Mutations in an antibody Fv directed at an Enterobacterales protein adenylyltransferase

A tyrosine set among arginines is the most distinctive residue of the site considered here, a mostly helical surface on a protein adenylyltransferase from Enterobacterales. The binder was an antibody Fv, numbered sequentially along each chain rather than by an antibody scheme.

Target sequence: MKRPILECHKALFGHIYDWAGEYRNHPVVVGDKERPTMEHNEVKKSLKACLRGCTKKELSKINSKAELVHKLTTLHAEIAWIHPFQDGNGRSIRLFLQIVATTMGYEFDMEKLDGDVRNKRAYHYAVRRAIHDSNRNLIALISRAIKEL

Starting heavy and light chains: VH: QVQLLESGGKLVKPGGSLRLSCAASGFTFSSYDMIWIRQAPGKGLEWISYISSSGSTIIYADSLMGRFTISRDNAKNSLYLQMNSLRTEDTAVYYCARDDDGPGGRRYDEYGYSHWGQGTLVTVSS VL: DIVMTQSPLSLPVTPGEPASISCRSSQSLYEPGIPPFLEWYLQKPGQSPQLLIYLASLRASGVPDRFSGSGSGTDFTLKISRVEAEDAGVYYCMQLYKNPGTFGGGTKVEIK

Here is the predicted structure of the unmutated complex.
């Protein structure tokens, strides 16, 4: 409930990292080109703002698969941009979205996002585009990955 | 700088075995998928094998018919290709390459194989 | 396996003139929501291959603007707007839309 993405990270990494379930408190760069991430001082505030859209009241406004797909897509792109953890961001985001989908009566099949090399490449492309210019690819991928229970 | 260096290519008789190595430096090797690609003398490129960053996913071209095994040792920053039951048609320069799709997820323009070694020659002849 | 067929096999070009290389796949590389995993490589004499184009149309870092890629489905094209002497070599297309990856047979560009 409170801080659900932190709970996901803790559940996934609690036996591996002593910092599991904690926001990073320092700058993190990604990849071999040392790309910057969000300033660490903005992470908590930005994530809190992002997650206001995931309250029980806000989720109850969703009335179709298409609206849920758009919500999940937006959450994925925003949290990926924030990059709240030192490591384990991708798996934490996916687990969180899976929980949201389940709460809404949908199954989210993660194998359709990263179950083979082609799907993994397409998924990484879709997330990167959704951060920077267009969420059309990610909408298509998430739409195919979820179905009503 | 990203560097890949193949080694182990030599002359081997048909039916023999050989292990190729690819030493990686200048990047976090354990975060990247790796590829072997070969080129017979005077011929085109042939994609032959892939291994994911963790080693959990492995793909071979059908032409290998189960004779080759790709592996990696992330502690040693090394990629390997074990080649068994070698045939004359396996004569080629063998390249290792890095899949540019890596960690981070912040840029959509990092795909393809931008980093190749210089290759190591394997000759299969009696 | 997806077969990639290139044409022409050999392409002599006068410096300053345009060049166009075709690559056709034995099955479509199109699926909604999936980007086209189609790449172009140049192998200059005595060198390892270098990436020119990825995702069918995007130039790799450091690749001059004279190179452009286009196409979708089964038909893909690499164009060089004004060929330079340094562009000589063998050009390959490659797909990784379905496993295993496969290269085209190559197109040798020669400068006259």
């Amino acid at each position: 409930m409170k801080r659900p993405i932190l709970e996901c990270h803790k559940a996934l990494f609690g036996h591996i990292y002593d910092w599991a379930g904690e926001y990073r408190n320092h700058p993190v760069v990604v990849g071999d080109k040392e790309r910057p991430t969000m300033e660490h001082n903005e992470v908590k505030k930005s994530l809190k703002a992002c997650l206001r859209g995931c309250t029980k009241k806000e989720l109850s406004k969703i009335n179709s698969k298409a609206e849920l797909v758009h919500k999940l897509t937006t959450l994925h792109a925003e949290i990926a941009w924030i990059h709240p953890f030192q490591d384990g961001n991708g798996r934490s985001i996916r687990l969180f979205l899976q929980i949201v989908a389940t709460t809404m009566g949908y199954e989210f099949d993660m194998e359709k996002l990263d179950g083979d090399v082609r799907n993994k490449r397409a998924y990484h492309y879709a997330v990167r585009r959704a951060i920077h210019d267009s969420n059309r690819n990610l909408i298509a991928l998430i739409s195919r990955a979820i179905k009503e229970l | 700088q990203v560097q890949l260096l193949e080694s182990g290519g030599k002359l081997v008789k048909p039916g023999g075995s050989l292990r190729l190595s690819c030493a990686a430096s200048g990047f976090t090797f354990s975060s990247y998928d790796m590829i072997w690609i070969r080129q017979a003398p005077g011929k085109g490129l042939e994609w032959i094998s892939y291994i994911s960053s963790s080693g959990s996913t492995i793909i071979y071209a059908d032409s290998l018919m189960g004779r080759f095994t790709i592996s990696r040792d992330n502690a040693k920053n090394s990629l390997y290709l074990q080649m068994n039951s070698l045939r004359t048609e396996d004569t080629a320069v063998y390249y290792c390459a890095r899949d540019d799709d890596g960690p981070g997820g912040r840029r959509y323009d990092e795909y393809g194989y931008s980093h190749w070694g210089q290759g190591t020659l394997v000759t299969v002849s009696s | 396996d997806i077969v990639m067929t290139q044409s022409p096999l050999s392409l002599p070009v006068t410096p300053g003139e345009p060049a166009s290389i075709s690559c056709r796949s034995s099955q479509s590389l199109y699926e909604p929501g999936i980007p086209p995993f189609l790449e172009w490589y140049l192998q200059k004499p005595g060198q390892s291959p270098q990436l020119l184009i990825y995702l069918a149309s995007l130039r790799a870092s450091g690749v001059p603007d004279r190179f452009s890629g286009s196409g979708s489905g089964t038909d893909f094209t690499l164009k060089i707007s004004r060929v330079e002497a340094e562009d000589a070599g063998v050009y390959y297309c490659m797909q990784l839309y379905k496993n295993p990856g496969t290269f085209g047979g190559g197109t040798k560009v020669e400068i006259k």

All structures and outcomes were computed predictions, not laboratory measurements. Each trial mutated the best design so far, called the parent.

Trial 1 introduced heavy-chain P103F in CDR-H3. The starting design had no reliable pose, so Pro103 had no assignable contacts. The mutation left the Fv a weaker predicted binder. The variant could not be placed either, and the reason remained unknown.

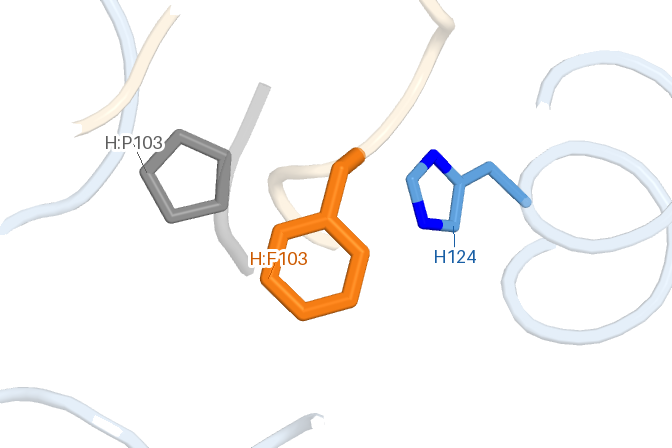
Heavy-chain P103F near target His124, with the parent laid onto the new pose; in close-ups the old side chain is gray, the new one orange and target residues blue. Here and below, any dashes link polar atoms that lie close in one sampled model; some don't hold up in repeat predictions, and the text doesn't count them.

Trial 2 made light-chain Y97K, exchanging a CDR-L3 aromatic residue of unknown contacts for a cation. Applied to the parent, it yielded a looser predicted binder. No dependable pose emerged, although added positive charge would plausibly suit an arginine-rich site poorly.

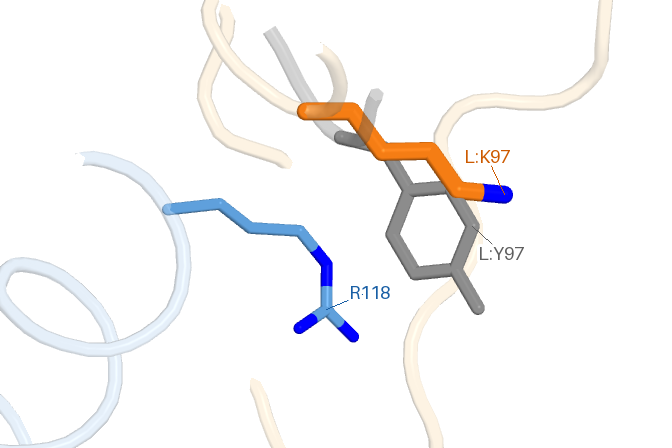
Light-chain Y97K with target Arg118.

Trial 3 tested light-chain F37L in CDR-L1, where the partners of Phe37 were likewise undefined. Once the smaller, aliphatic leucine was introduced, the Fv became a weaker binder in the prediction. There were no trustworthy contacts to explain this.

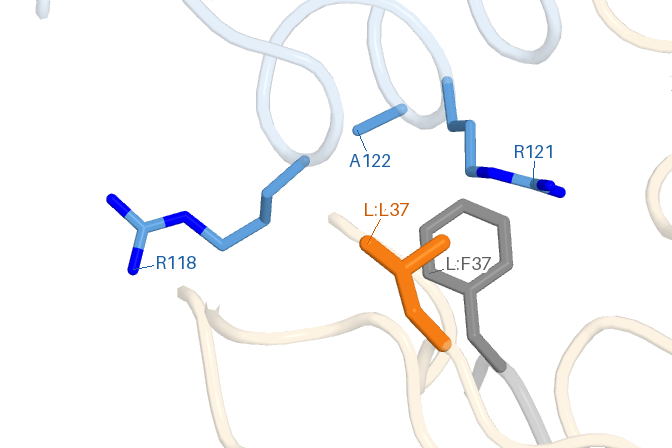
Light-chain F37L with target Arg118, Ala122 and Arg121.

Trial 4 added a hydroxyl to the same ring with light-chain F37Y. Afterwards, the Fv was predicted to hold the target more loosely than the parent did. Its placement stayed uncertain, as did the cause.

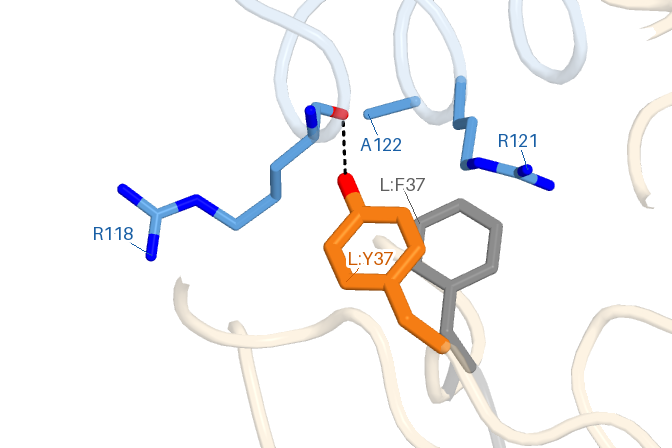
Light-chain F37Y with target Arg118, Arg121 and Ala122.

Trial 5, heavy-chain D101F, replaced a CDR-H3 aspartate that had no established partner. Against this target, it made for a worse predicted binder. The pose remained unresolved, but giving up an acid may have been costly at so basic a site.

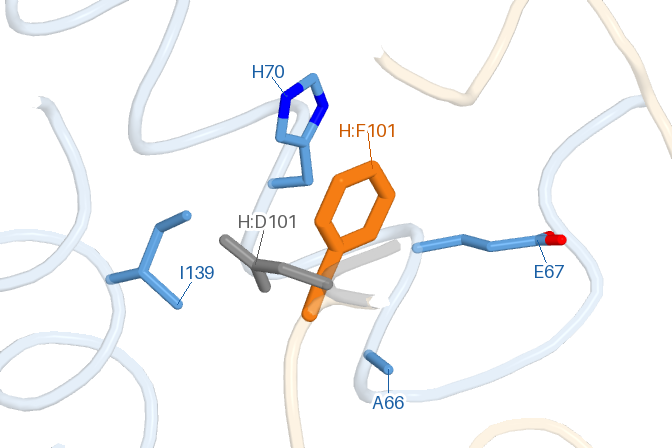
Heavy-chain D101F with target Ala66, Glu67, His70 and Ile139, the parent laid onto the new pose.

Trial 6, heavy-chain D33E, lengthened a CDR-H1 acid whose contacts were also unknown. It left the Fv a weaker predicted binder. The charge was unchanged, so geometry may have mattered, though no credible pose supported that reading.

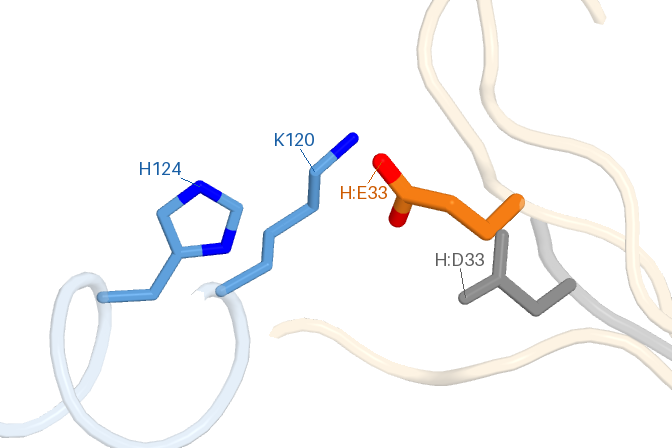
Heavy-chain D33E with target Lys120 and His124.

Trial 7, heavy-chain R106S, shortened and neutralized a CDR-H3 residue with no assignable contacts. Applied to the parent, it yielded a tighter predicted binder, which became the new parent. The Fv now had a defined pose, with the Ser106 backbone hydrogen bonded to target Arg128. Because that bond did not involve the serine side chain, the gain probably came from removing a bulky cation near a positively charged surface.

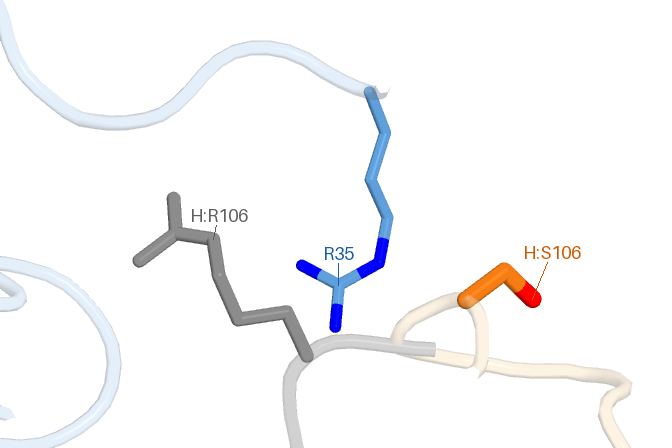
Heavy-chain R106S with target Arg35, the parent laid onto the new pose.

Trial 8 tried heavy-chain P103F on this parent, in which Pro103 made no consistent contact with the target. Once it was introduced, the Fv became a much weaker predicted binder. The defined pose disappeared. Proline restricts the backbone, and may have been holding CDR-H3 in a useful shape.

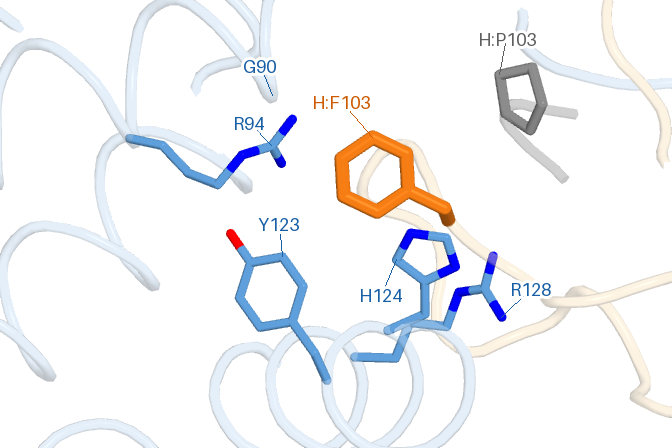
Heavy-chain P103F with target Gly90, Arg94, Tyr123, His124 and Arg128, the variant laid onto the parent's pose.

Trial 9, heavy-chain D99L, replaced a CDR-H3 aspartate that formed a salt bridge with target Arg121. After this mutation, the modelled Fv held the target far more loosely than the parent did. It could no longer be placed reliably. Leucine is similar in size but cannot pair with arginine, suggesting that the salt bridge anchored the complex.

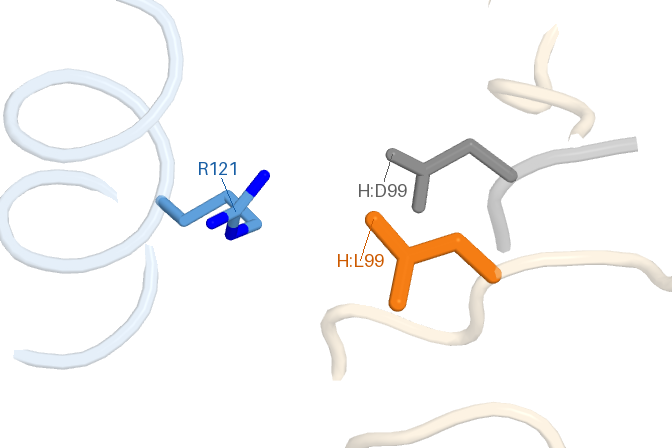
Heavy-chain D99L with target Arg121.

Trial 10 made heavy-chain Y111M in CDR-H3. Tyr111 lay against target Tyr125 and Arg128, and hydrogen bonded to Arg128 and the Tyr125 backbone. The mutation made for an essentially unchanged predicted binder, and the parent was kept. Met111 formed neither hydrogen bond but rested against target Arg121 and Tyr125, so nonpolar packing was apparently enough here.

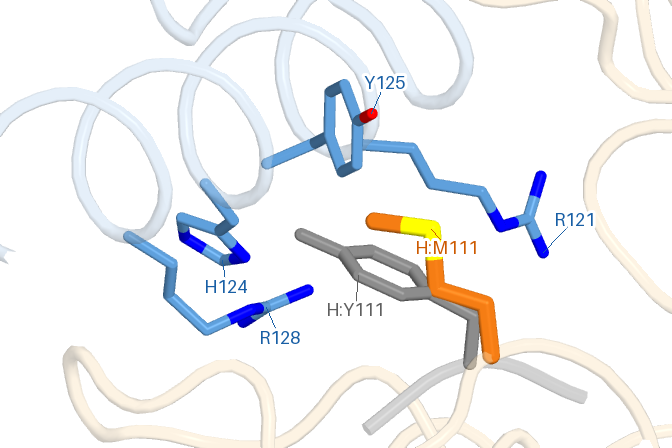
Heavy-chain Y111M with target Arg121, His124, Tyr125 and Arg128.

Trial 11, light-chain L55F, enlarged a CDR-L2 leucine that sat against target Tyr125. It left the Fv a far weaker predicted binder. No reliable pose remained. The rigid ring may have been too large for the space beside the tyrosine.

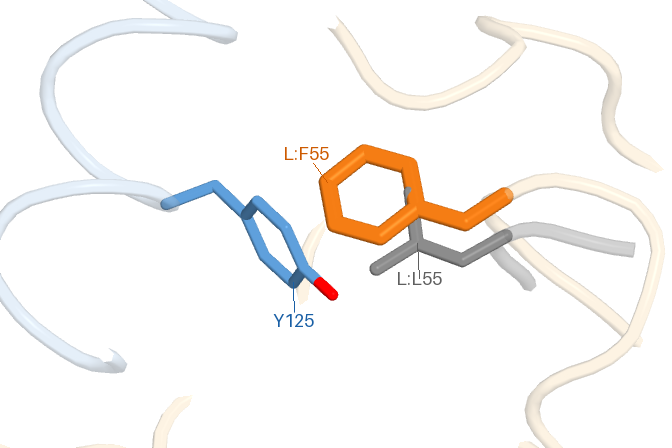
Light-chain L55F with target Tyr125.

Trial 12 made light-chain G33F in CDR-L1, where Gly33 offered only a backbone hydrogen bond to target Asn137. Applied to the parent, it yielded a tighter predicted binder and was carried forward. Phe33 kept that bond and lay against target Arg136, Asn137 and Ala140, while heavy-chain Ser106 lost its bond to target Arg128. The ring probably helped by covering helical surface that glycine could not reach.

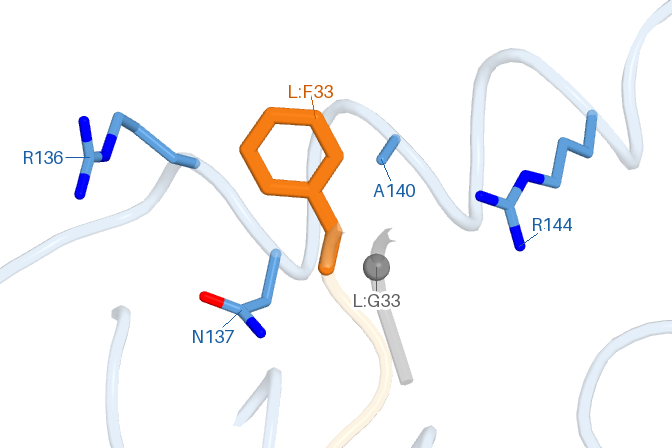
Light-chain G33F with target Arg136, Asn137, Ala140 and Arg144.

Trial 13 placed heavy-chain P103F in the new parent, where Pro103 still had no steady partner. Once it was introduced, the Fv became a much weaker predicted binder. Phe103 only grazed target Val30 and His124. Heavy-chain Asp101 lost its salt bridge to target Arg128 and its packing on His124, and heavy-chain Tyr111 lost its hydrogen bond to Arg128. New contacts from heavy-chain Asp33, Thr57 and Asp101 to target Lys120, Gly115 and His124, respectively, evidently did not compensate. These shifts were consistent with a disturbed CDR-H3.

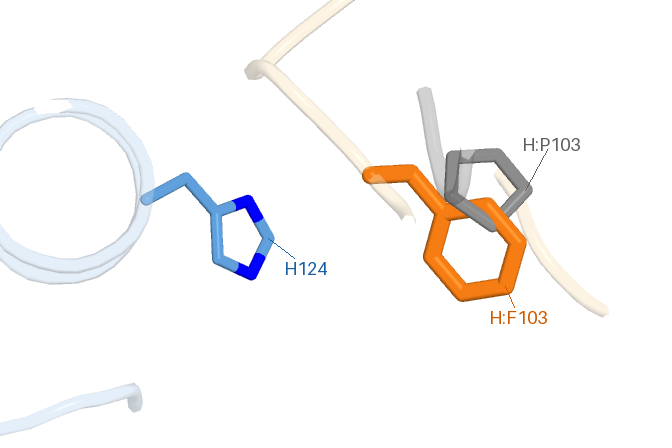
Heavy-chain P103F with target His124.

Trial 14 returned to light-chain F37Y, with Phe37 now seen nestled against target Arg118, Arg121 and Ala122. After the mutation, the Fv was predicted to hold the target far more loosely than the parent did. The pose became indeterminate. Together with the earlier leucine result, this suggested a snug fit that needed the full ring but did not accommodate a hydroxyl.

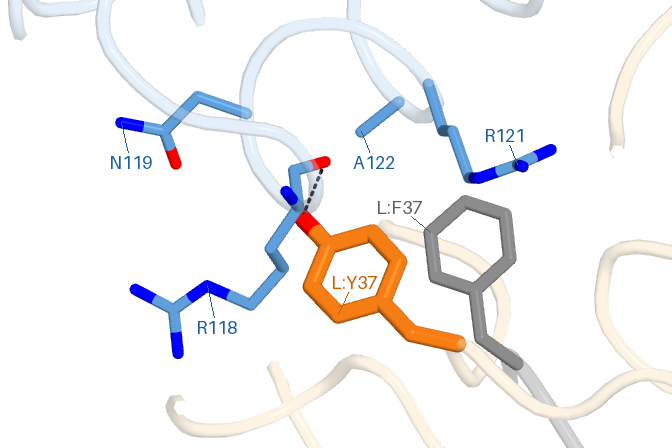
Light-chain F37Y with target Arg118, Asn119, Arg121 and Ala122.

Trial 15, light-chain L96F, enlarged a CDR-L3 leucine that touched target Val117 and Arg121. Against this target, it made for a better predicted binder, which became the parent. Phe96 contacted only Val117. Elsewhere, light-chain Tyr97 gained a hydrogen bond to target Arg118, the heavy-chain Arg107 backbone gained one to target His132, and heavy-chain Asp109 settled against target Tyr125, while heavy-chain Ser106 lost contact with target Arg35. The ring's own contacts did not explain the gain, which may have reflected a reseating of the loops.

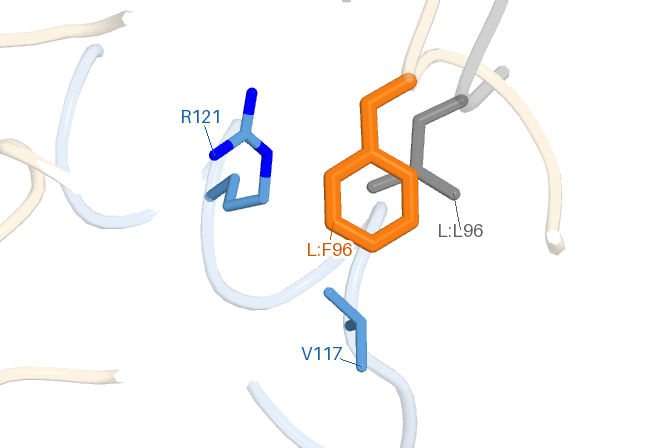
Light-chain L96F with target Val117 and Arg121.

Trial 16 applied heavy-chain P103F to this parent, in which Pro103 just brushed target Val30 and Arg128. It left the Fv a weaker predicted binder. Phe103 made only marginal contact with Val30. In the heavy chain, Ser106 regained contact with target Arg35 and the Asp109 backbone bonded to target Arg128, but Asp101 lost its hold on target His124 and Arg128, and Arg107 its bond to target His132. Again, the proline seemed to support its neighbors' contacts.

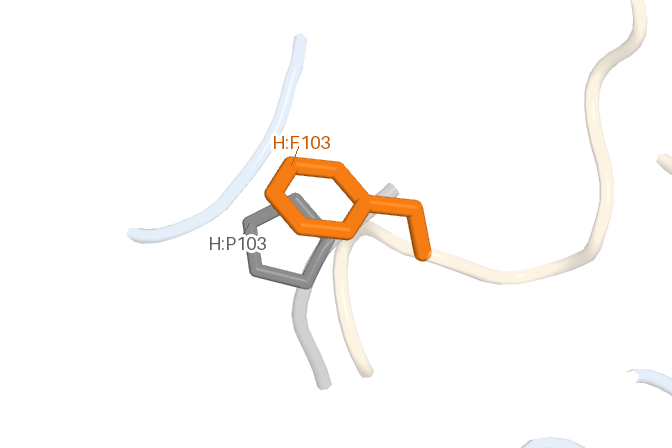
Heavy-chain P103F, with no target residue close enough to be drawn.

The best design overall came from trial 15 and combined heavy-chain R106S with light-chain G33F/L96F. It was predicted to bind far better than the starting design, although confidence in its interface was only moderate.

Final heavy and light chains: VH: QVQLLESGGKLVKPGGSLRLSCAASGFTFSSYDMIWIRQAPGKGLEWISYISSSGSTIIYADSLMGRFTISRDNAKNSLYLQMNSLRTEDTAVYYCARDDDGPGGSRYDEYGYSHWGQGTLVTVSS VL: DIVMTQSPLSLPVTPGEPASISCRSSQSLYEPFIPPFLEWYLQKPGQSPQLLIYLASLRASGVPDRFSGSGSGTDFTLKISRVEAEDAGVYYCMQFYKNPGTFGGGTKVEIK

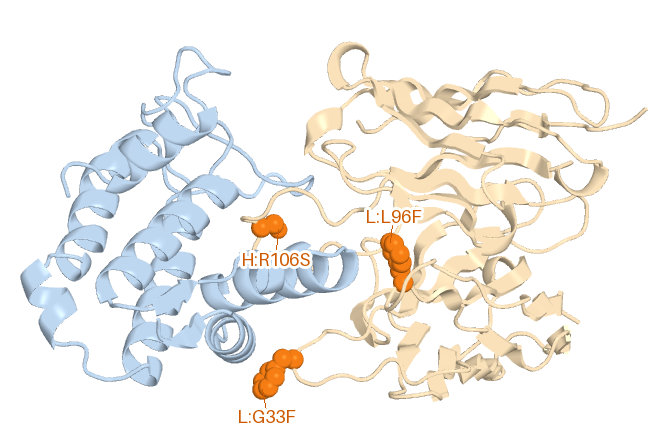
The whole final complex, with the target pale blue, the Fv pale orange and side chains that differ from the start as orange spheres.

The predictions favored acidic side chains facing the target's basic helix. Heavy-chain Asp33, Asp99 and Asp101 paired with target Lys120, Arg121 and Arg128, respectively, and light-chain Glu31 with target Arg118. Of these, Asp99 had the most direct support from mutation. One pair, heavy-chain Arg98 with target Asp32, had the opposite polarity but went untested.

The predictions also favored closely fitted nonpolar packing. In the light chain, this meant phenylalanine at 33 against target Asn137 and Ala140, at 37 against Arg118, Arg121 and Ala122, and at 96 against Val117, with Tyr97 beside target Arg118. Target Tyr125 suited leucine at light-chain 55 and either tyrosine or methionine at heavy-chain 111. Within CDR-H3, Pro103 and a small, neutral Ser106 were preferred, probably for loop shape and reduced repulsion. The changes to avoid were hydrophobic replacements for the CDR-H3 acids at 99 and 101, phenylalanine at heavy-chain 103 or light-chain 55, and tyrosine at light-chain 37. On less certain evidence, so were glutamate at heavy-chain 33, leucine at light-chain 37 and lysine at light-chain 97.